A tryptophan on a loop of the sugar lactone lactonase YvrE, from Bacteroidota, is the landmark of the site studied here. Its broad indole ring lies among loops bearing aromatic, polar and charged side chains, and a helical minibinder of 74 residues is modelled against them.

Target sequence: MKTNLLGLIMVLFLFAGQASAQKLEKVWETSEEMKTPESVLYHEDKDVIYVANINDNPSEKDGNGFITILNPDGSVKEYKWVENLSAPKGMAVYDGKLYVADIDQLVEIDIEQGVILKKYDAPNAVFLNDVAACMNGMIFVTDTRTAKIHVLHNGNFSVWLEGEPFESPNGLFTEGGKLYVGDNNVYEVDVKTKKVKQIIADTGGVDGLEKNNEGEFVFSNWPGRIFVHKNGENIKLHDSTAQEINTADIDFALKYNWVLVPTFFDNRVVAYKIIEQ

Starting binder sequence: MKERVKRLVFYVLMALGAPHVGQYYRLRKIAKKRPPTLKDLGEIIAKMSDKAKERARKLIEEFLKEYGLTEEDL

In silico complex, binder last:
């Protein structure tokens, strides 16, 4: 009888321990100072991390922004790989090119040569923010201030979607013929029909929007919060708002199972792994 | 009073998020020279959409409640 009771207690503790909350555990951070990094992007084929450095003023067309390349351990491979940007933000890789949002332009960079090939102007764009590439060659770009989604396709860069329900669209993710748009909620947009459906509520202002290896959305709020959406709930993984450490346009490095975090005014990139408590 | 107003101003601008980071940045630079004021915040909010103005109003109310303050304490 004592053995059965003790065994039951141990089983209950084991199950309770497995139902614990998740959190982030730091793996590394950059040792060299980044310059107002807004976005990070893991490029699996090259096994490198791109960092979009605004370099101080996030809204001025001052030409001082640049892209850093990091090794997977957070060391700098090339500090100023591509220069002559102003306030680079979101990034996406497609067909050997890196696309970068830069205030009112989408910048196309040849990854192998490390040179700007073209800058696409978006008439009336004010604050281009995140970029996502679809497998069909459509490159989507949010304008957070005008509440529009632009698309580059077959050399044409134009407004693709606008109006309700978008208020401040930012983070983008593409998968399976869908465009996911982070705003004050997360919306699913069917790329063919442009039908919009809310799929996650009450996210706060989404900056980075990604999926982990389990297919769950991981998203950030710029002030310093990171969440995973699991079983219909927004579970807080990280909150650095009290320390005034931003969490801007994050990425999820599937190969390493890491959340990569640009800390904006805190001038770092930090890699975290998700752990069970 | 000046510290309460400074905290309120930057609380609201930070919580409104990335769309307003430019105003946050500029006001931080001004704050190195003089205390930010409710007028500074009001001028920034006045240029926002109706939905953003409503969010700003709610954030001000949350701040006041969190600290046990009223508008008269500002």
């Amino acid at each position: 009888m004592k053995t059965n009771l003790l065994g039951l207690i141990m089983v209950l503790f084991l199950f309770a321990g497995q139902a614990s909350a998740q959190k982030l555990e730091k793996v590394w951070e950059t040792s060299e100072e980044m310059k107002t990094p807004e976005s990070v992007l893991y490029h699996e084929d090259k096994d490198v991390i791109y960092v979009a450095n605004i370099n101080d003023n996030p809204s001025e067309k001052d030409g001082n922004g640049f892209i850093t390349i990091l090794n997977p351990d957070g060391s700098v491979k090339e500090y100023k790989w591509v220069e002559n940007l102003s306030a680079p933000k979101g990034m996406a890789v497609y067909d050997g090119k890196l696309y970068v949002a830069d205030i009112d332009q989408l910048v196309e960079i040849d990854i192998e040569q490390g040179v700007i090939l073209k800058k696409y102007d978006a008439p009336n764009a004010v604050f281009l923010n995140d970029v996502a590439a679809c497998m069909n060659g459509m490159i989507f770009v949010t304008d957070t201030r005008t509440a529009k989604i632009h698309v580059l396709h077959n050399g044409n860069f134009s407004v693709w979607l606008e109006g309700e329900p978008f208020e401040s669209p930012n983070g983008l993710f593409t998968e399976g013929g869908k465009l996911y748009v982070g705003d004050n909620n997360v919306y699913e947009v069917d790329v063919k029909t442009k039908k919009v459906k809310q799929i996650i509520a009450d996210t706060g202002g989404v900056d980075g929007l990604e999926k982990n290896n389990e297919g769950e959305f991981v998203f950030s709020n710029w002030p310093g919060r990171i969440f995973v959406h699991k079983n219909g709930e927004n579970i807080k993984l990280h909150d650095s708002t009290a320390q005034e450490i931003n969490t801007a346009d994050i990425d999820f490095a599937l190969k390493y199972n890491w959340v990569l975090v640009p800390t904006f005014f805190d001038n770092r990139v930090v890699a975290y792994k998700i752990i069970e408590q | 009073m000046k510290e309460r107003v400074k905290r309120l101003v930057f609380y609201v601008l930070m919580a409104l998020g990335a769309p307003h980071v430019g105003q946050y940045y500029r006001l931080r630079k001004i704050a190195k020279k003089r205390p930010p004021t409710l007028k500074d915040l009001g001028e920034i909010i006045a240029k926002m959409s109706d939905k953003a103005k409503e969010r700003a109003r709610k954030l001000i109310e949350e701040f006041l409640k969190e600290y046990g303050l009223t508008e008269e304490d500002l």

At the start, binder M14, A18 and V21 surround that tryptophan, target W222. Binder helix 2 also lies against target P58 and F265, while helix 4 reaches target E167.

Every structure and verdict here comes from computation, and no affinity has been measured. Each candidate carries one or two swaps and is compared with the parent sequence, meaning the best design up to that point.

## Candidate 1: Q23M

Q23M is predicted to be deleterious. The glutamine, on binder helix 2, only grazes target R145, and with methionine the binder cannot be placed reliably. Losing a polar group beside an arginine may be unfavorable, but no trustworthy structure supports that reading.

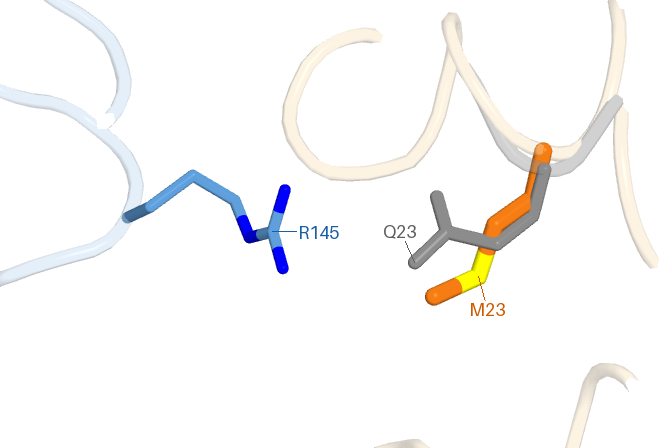
Q23M near target R145, with the old side chain in gray, the new one in orange and the target residue in blue. Here and below, any dashes link polar atoms that lie close in one sampled model; the text goes by what most predictions agree on, which may be fewer bonds.

## Candidate 2: A15E

With A15E, predicted binding is improved. Alanine at this helix 1 position makes no lasting contact with the target. The longer glutamate rests against target P223 and forms a salt bridge with target R225, so the gain probably comes from reaching a positive charge that alanine cannot pair with. E15 joins the parent sequence.

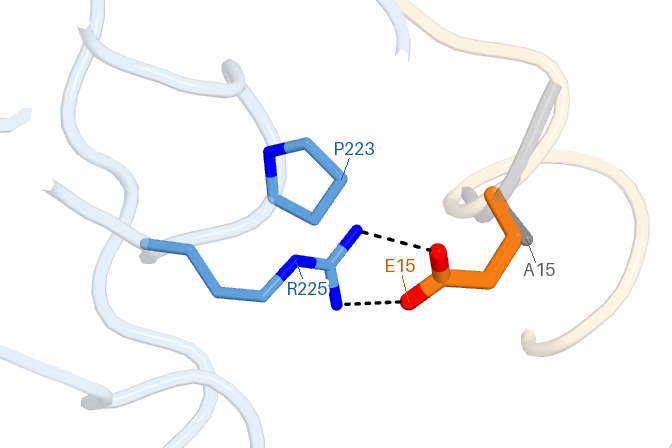
A15E with target P223 and R225.

## Candidate 3: Q23E

Computed binding goes down sharply with Q23E. Binder Q23 has no consistent partner in this parent, and the glutamate variant yields no dependable model of the complex. The contacts therefore cannot explain the drop, and the swap is set aside.

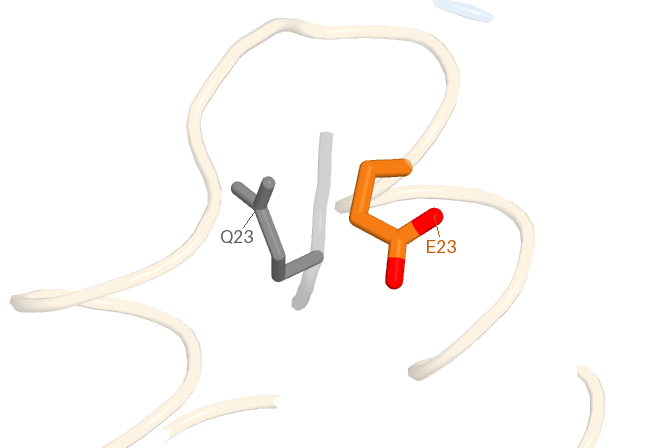
Q23E, with the variant laid onto the parent's pose and no target residue close enough to draw.

## Candidate 4: K51E

K51E is predicted to destabilize the complex. The lysine, on binder helix 4, lies along target E167 and pairs with its charge, whereas glutamate holds no regular contact. Reversing the charge removes a salt bridge and probably adds repulsion from the acidic patch formed by target E164 and E167. K51 stays.

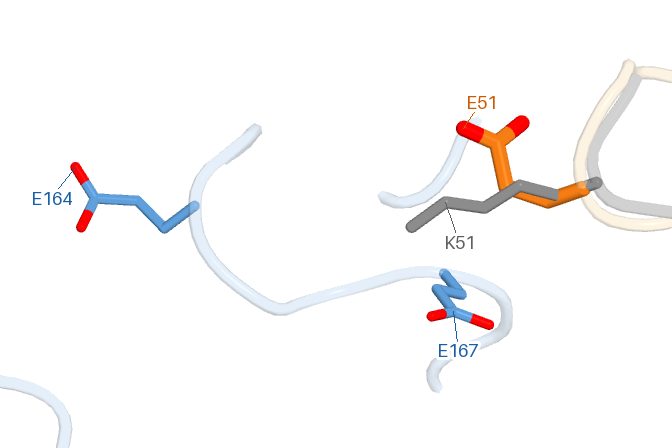
K51E with target E164 and E167.

## Candidate 5: Y67N

The swap Y67N is predicted to be beneficial. Neither residue at this helix 4 position engages the target steadily. Elsewhere, binder P19 gains a backbone hydrogen bond to target R145, while binder M14 loses contact with target W222 and binder R55 loses its salt bridge to target E167. These mixed changes offer no clear explanation, and the effect may be indirect. N67 is carried forward.

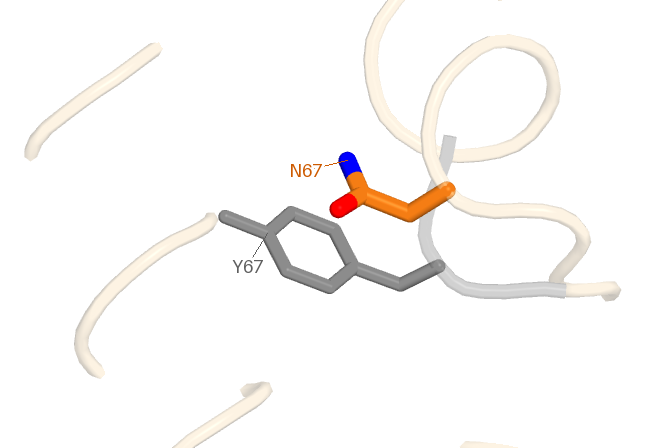
Y67N, with no target residue near enough to be shown.

## Candidate 6: G17M

Predicted binding is greatly reduced by G17M. The glycine, in the loop after binder helix 1, just brushes target W222. Methionine reaches target G205, N221 and P223, and the binder's lost M14 and R55 contacts return, but its A18 comes away from target W222. Added contacts need not make a better interface: this loop may depend on glycine's small size or backbone freedom to sit properly. The parent keeps G17.

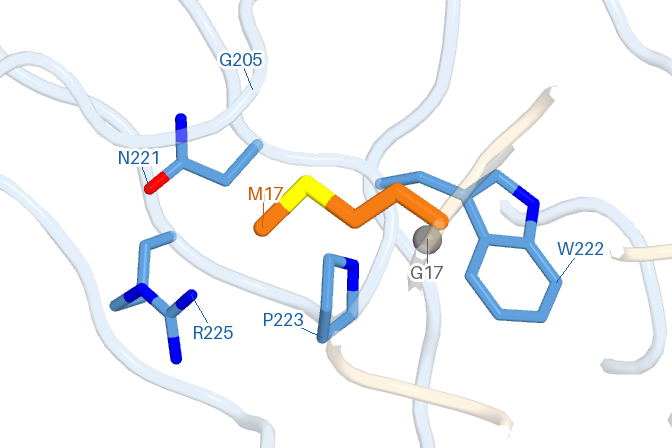
G17M among target G205, N221, W222, P223 and R225.

## Candidate 7: Q23E

Q23E, now made in a parent containing N67, is predicted to stabilize the complex. Where glutamine hardly meets target R145, glutamate forms a salt bridge with it. Binder R28 and K51 also gain salt bridges to target E244 and E164 respectively, and binder M14 settles against target W222.

Charge pairing plausibly helps, yet the same swap fares very badly in candidate 3. The two backgrounds differ only at binder position 67, away from the interface, so the contacts leave the reversal unexplained and the benefit is best treated as dependent on context. E23 enters the parent sequence.

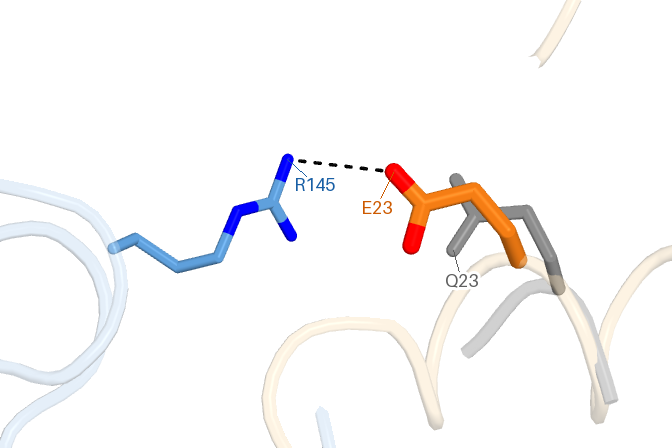
Q23E beside target R145.

## Candidate 8: Y25R

Y25R is predicted to be strongly deleterious. The tyrosine, on binder helix 2, hydrogen bonds to target D56 and lies across target D56, N57, P58 and F265. Arginine makes a salt bridge and a backbone hydrogen bond with D56 and still touches F265, but leaves N57 and P58. Binder V21 and Y24 also lose target F127 and W222 respectively. A new charge pair apparently cannot replace the fit of the ring, and Y25 remains.

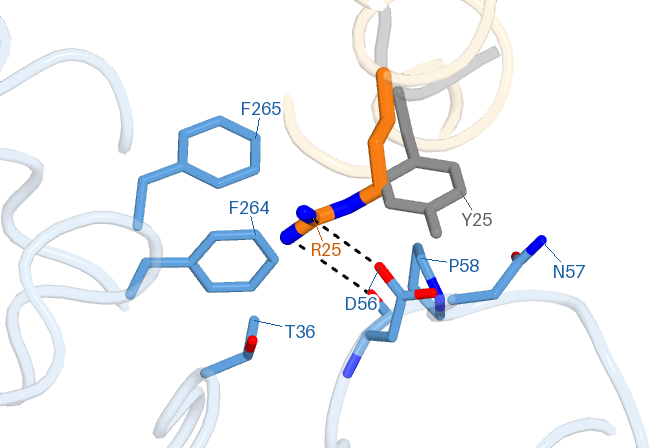
Y25R with target D56, N57, P58, F265 and nearby residues.

## Candidate 9: M14Y/I44L

Computed binding goes up with M14Y/I44L. On binder helix 1, tyrosine keeps methionine's contacts with target W222 and P223, extends to target E244, and hydrogen bonds to target N246 and the P223 backbone. Binder position 44, on helix 3, stays out of regular contact. Elsewhere, binder H20 meets target R145, while the salt bridges from binder R28 and K51 to target E244 and E167 are lost.

Tyrosine, offering both a ring and a hydroxyl, is the more visible change, but neither swap is tested alone and neither can take the credit. Both pass into the parent sequence.

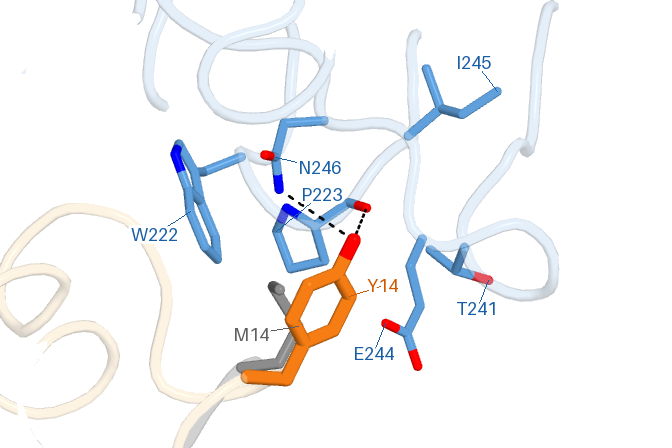
M14Y with target W222, P223, E244, N246 and their neighbors.

## Candidate 10: V21S/R55K

Together, V21S/R55K are predicted to destabilize the complex severely. The valine, on binder helix 2, nestles among target P58, F127, W222, F264 and F265, and the smaller, polar serine loses F127 and F265. On helix 4, lysine gives up arginine's salt bridge with target E167 and only skims target N184. Either loss could matter, and this candidate cannot separate them. Neither swap is kept.

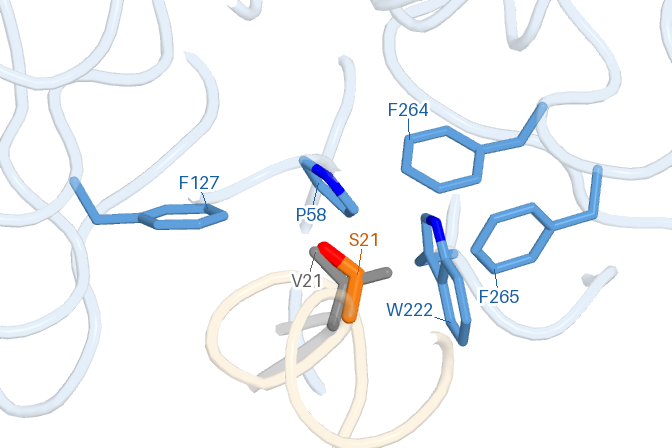
V21S among target P58, F127, W222, F264 and F265.

## Candidate 11: E15V

With E15V, computed binding goes down steeply. Binder E15 loses its salt bridge to target R225, and the short, branched valine scarcely reaches target P223. This mirrors candidate 2: glutamate outperforms both small nonpolar residues, suggesting that reach and negative charge matter here. E15 is retained.

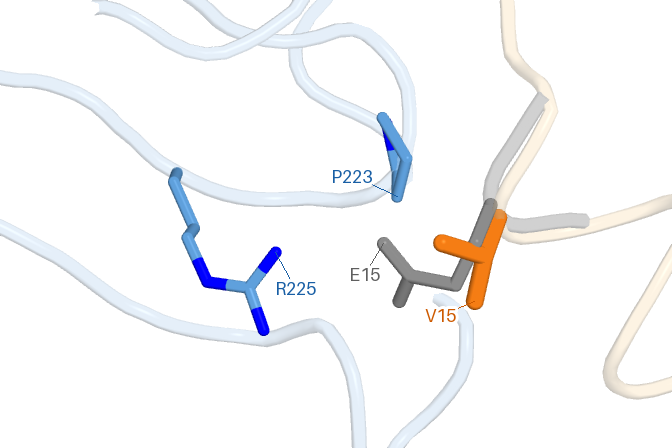
E15V with target P223 and R225.

## Candidate 12: P19D

P19D is predicted to be highly deleterious. In the binder loop, aspartate preserves proline's contacts with target T144, S168 and R145 and even adds a hydrogen bond to S168, so the local contacts do not explain the result. Farther off, binder H20 parts from target R145, and binder K51 trades its salt bridge with target E164 for one with E167. Proline's rigid ring may shape the loop, or a charge may be costly to bury here. The parent keeps P19.

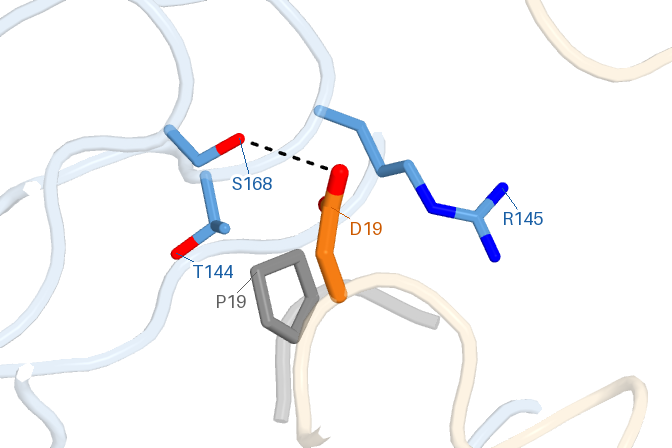
P19D with target T144, R145 and S168.

## Candidate 13: Y25R

When Y25R is made in the parent containing Y14 and L44, predicted binding is again greatly reduced. This time arginine forms a salt bridge with target D56 while keeping tyrosine's contacts with target N57, P58 and F265, although binder H20 loses target R145. The contacts missing in candidate 8 thus cannot be the whole story. More likely, a rigid aromatic ring suits this surface better than a flexible charged chain.

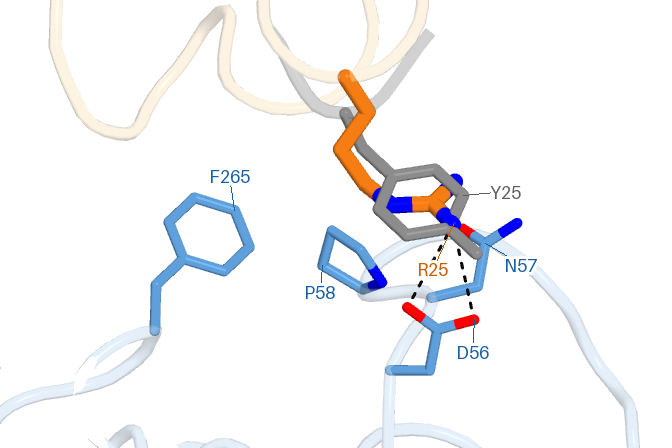
Y25R with target D56, N57, P58 and F265.

## Candidate 14: Y14R/P19D

The pair Y14R/P19D is predicted to be deleterious. Binder R14 still touches target P223 and E244 but lacks tyrosine's hydrogen bonds and its contact with target W222. Binder D19 again hydrogen bonds to target S168. Because P19D alone produces a larger drop, this result cannot be blamed on Y14R, despite its lost contacts. The parent sequence is unchanged.

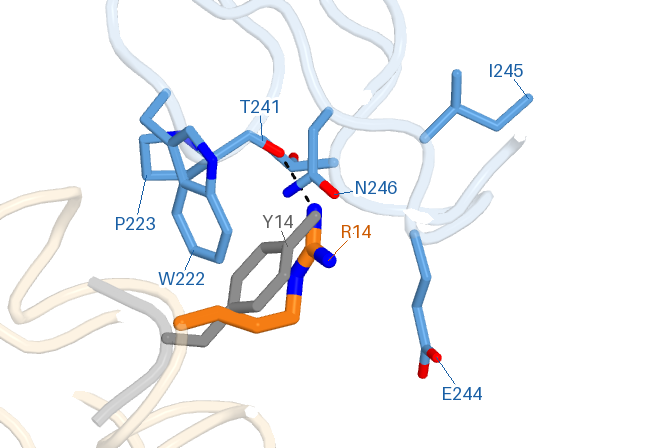
Y14R with target W222, P223, E244, N246 and their neighbors.

## Candidate 15: V21S

On its own, V21S is predicted to destabilize the complex greatly. Serine again loses valine's contacts with target F127 and F265, and binder Y25 loses its hydrogen bond to target D56. This swap is enough to produce a drop like that of candidate 10, probably because a small hydroxyl side chain fills the aromatic pocket poorly. V21 stays.

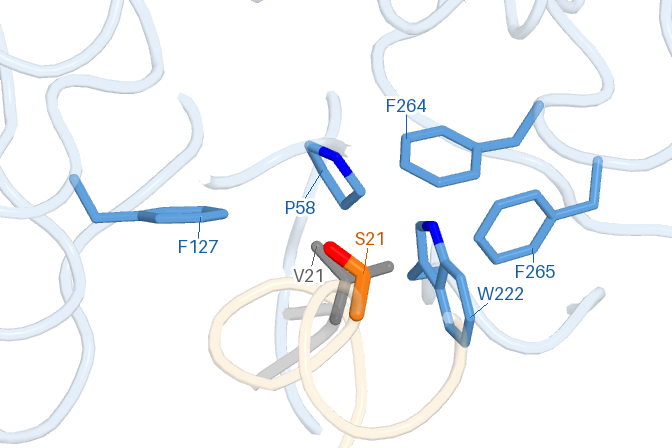
V21S with target P58, F127, W222, F264 and F265.

## Candidate 16: E15W/V21Y

Computed binding goes far down with E15W/V21Y. Binder W15 leans on target P223, R225 and T241 but cannot form glutamate's salt bridge. Binder Y21 stretches to target E38 and K89 while losing F265, and binder Y14 loses its hydrogen bond to target N246. The missing charge, a crowded pocket or both may be responsible. Both swaps are dropped.

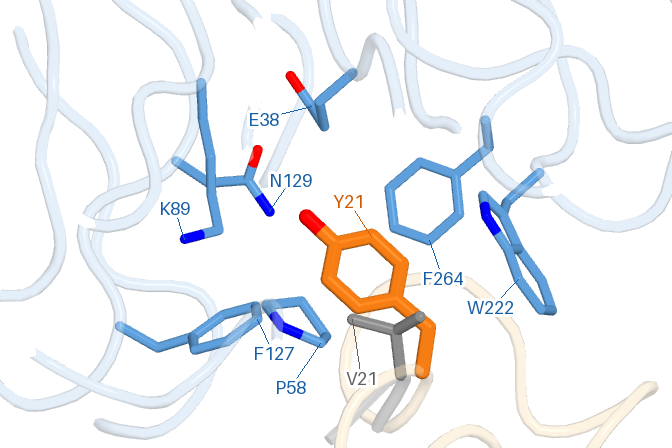
V21Y among target residues including E38, P58, K89, F127, W222 and F264.

## Candidate 17: Y25Q

Predicted binding is reduced by Y25Q. Binder Q25 hydrogen bonds to the backbone of target D56 and touches target P58 and F265, but no longer lies against D56 and N57 as tyrosine does. The penalty is milder than with arginine, though it again suggests that a polar link cannot substitute for the ring. Y25 is kept.

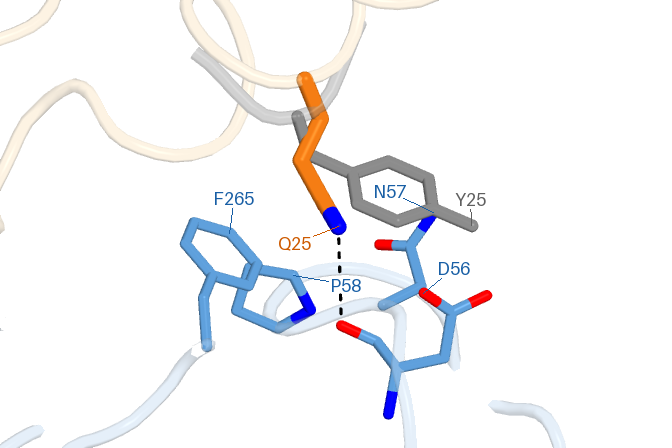
Y25Q with target D56, N57, P58 and F265.

## The resulting design

The best design overall is candidate 9, which carries M14Y/A15E/Q23E/I44L/Y67N. Its predicted binding is greatly improved over the start, and its interface is modelled with confidence.

Final binder sequence: MKERVKRLVFYVLYELGAPHVGEYYRLRKIAKKRPPTLKDLGELIAKMSDKAKERARKLIEEFLKENGLTEEDL

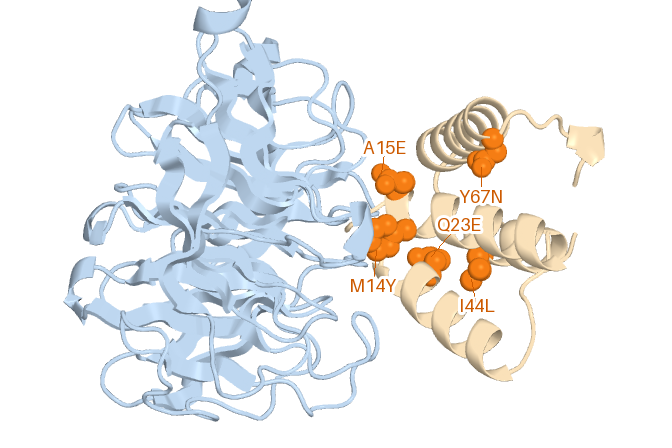
The whole final complex, with the target in pale blue, the binder in pale orange and side chains that differ from the start as orange spheres.

## What this target wants

The predictions favor a snug nonpolar center. At binder position 21, a compact hydrophobic valine suits the pocket of target P58, F127, W222, F264 and F265. At binder position 25, tyrosine covers the neighboring surface and hydrogen bonds to target D56. Tyrosine at binder position 14 also fits well by target W222 and P223, although its separate contribution is unresolved.

Around that center, the predictions favor complementary charges: glutamate at binder position 15 for target R225, and lysine at binder position 51 for target E164 and E167. Binder R55 also pairs with target E167, but is never varied alone. Glutamate at binder position 23 can pair with target R145, though it helps only in the background containing N67.

The models disfavor serine at binder position 21, arginine or glutamine at 25, small nonpolar residues at 15 and an acid at 51. They also prefer G17 and P19 in the binder loop, where the replacements tried add contacts yet sharply lower predicted binding.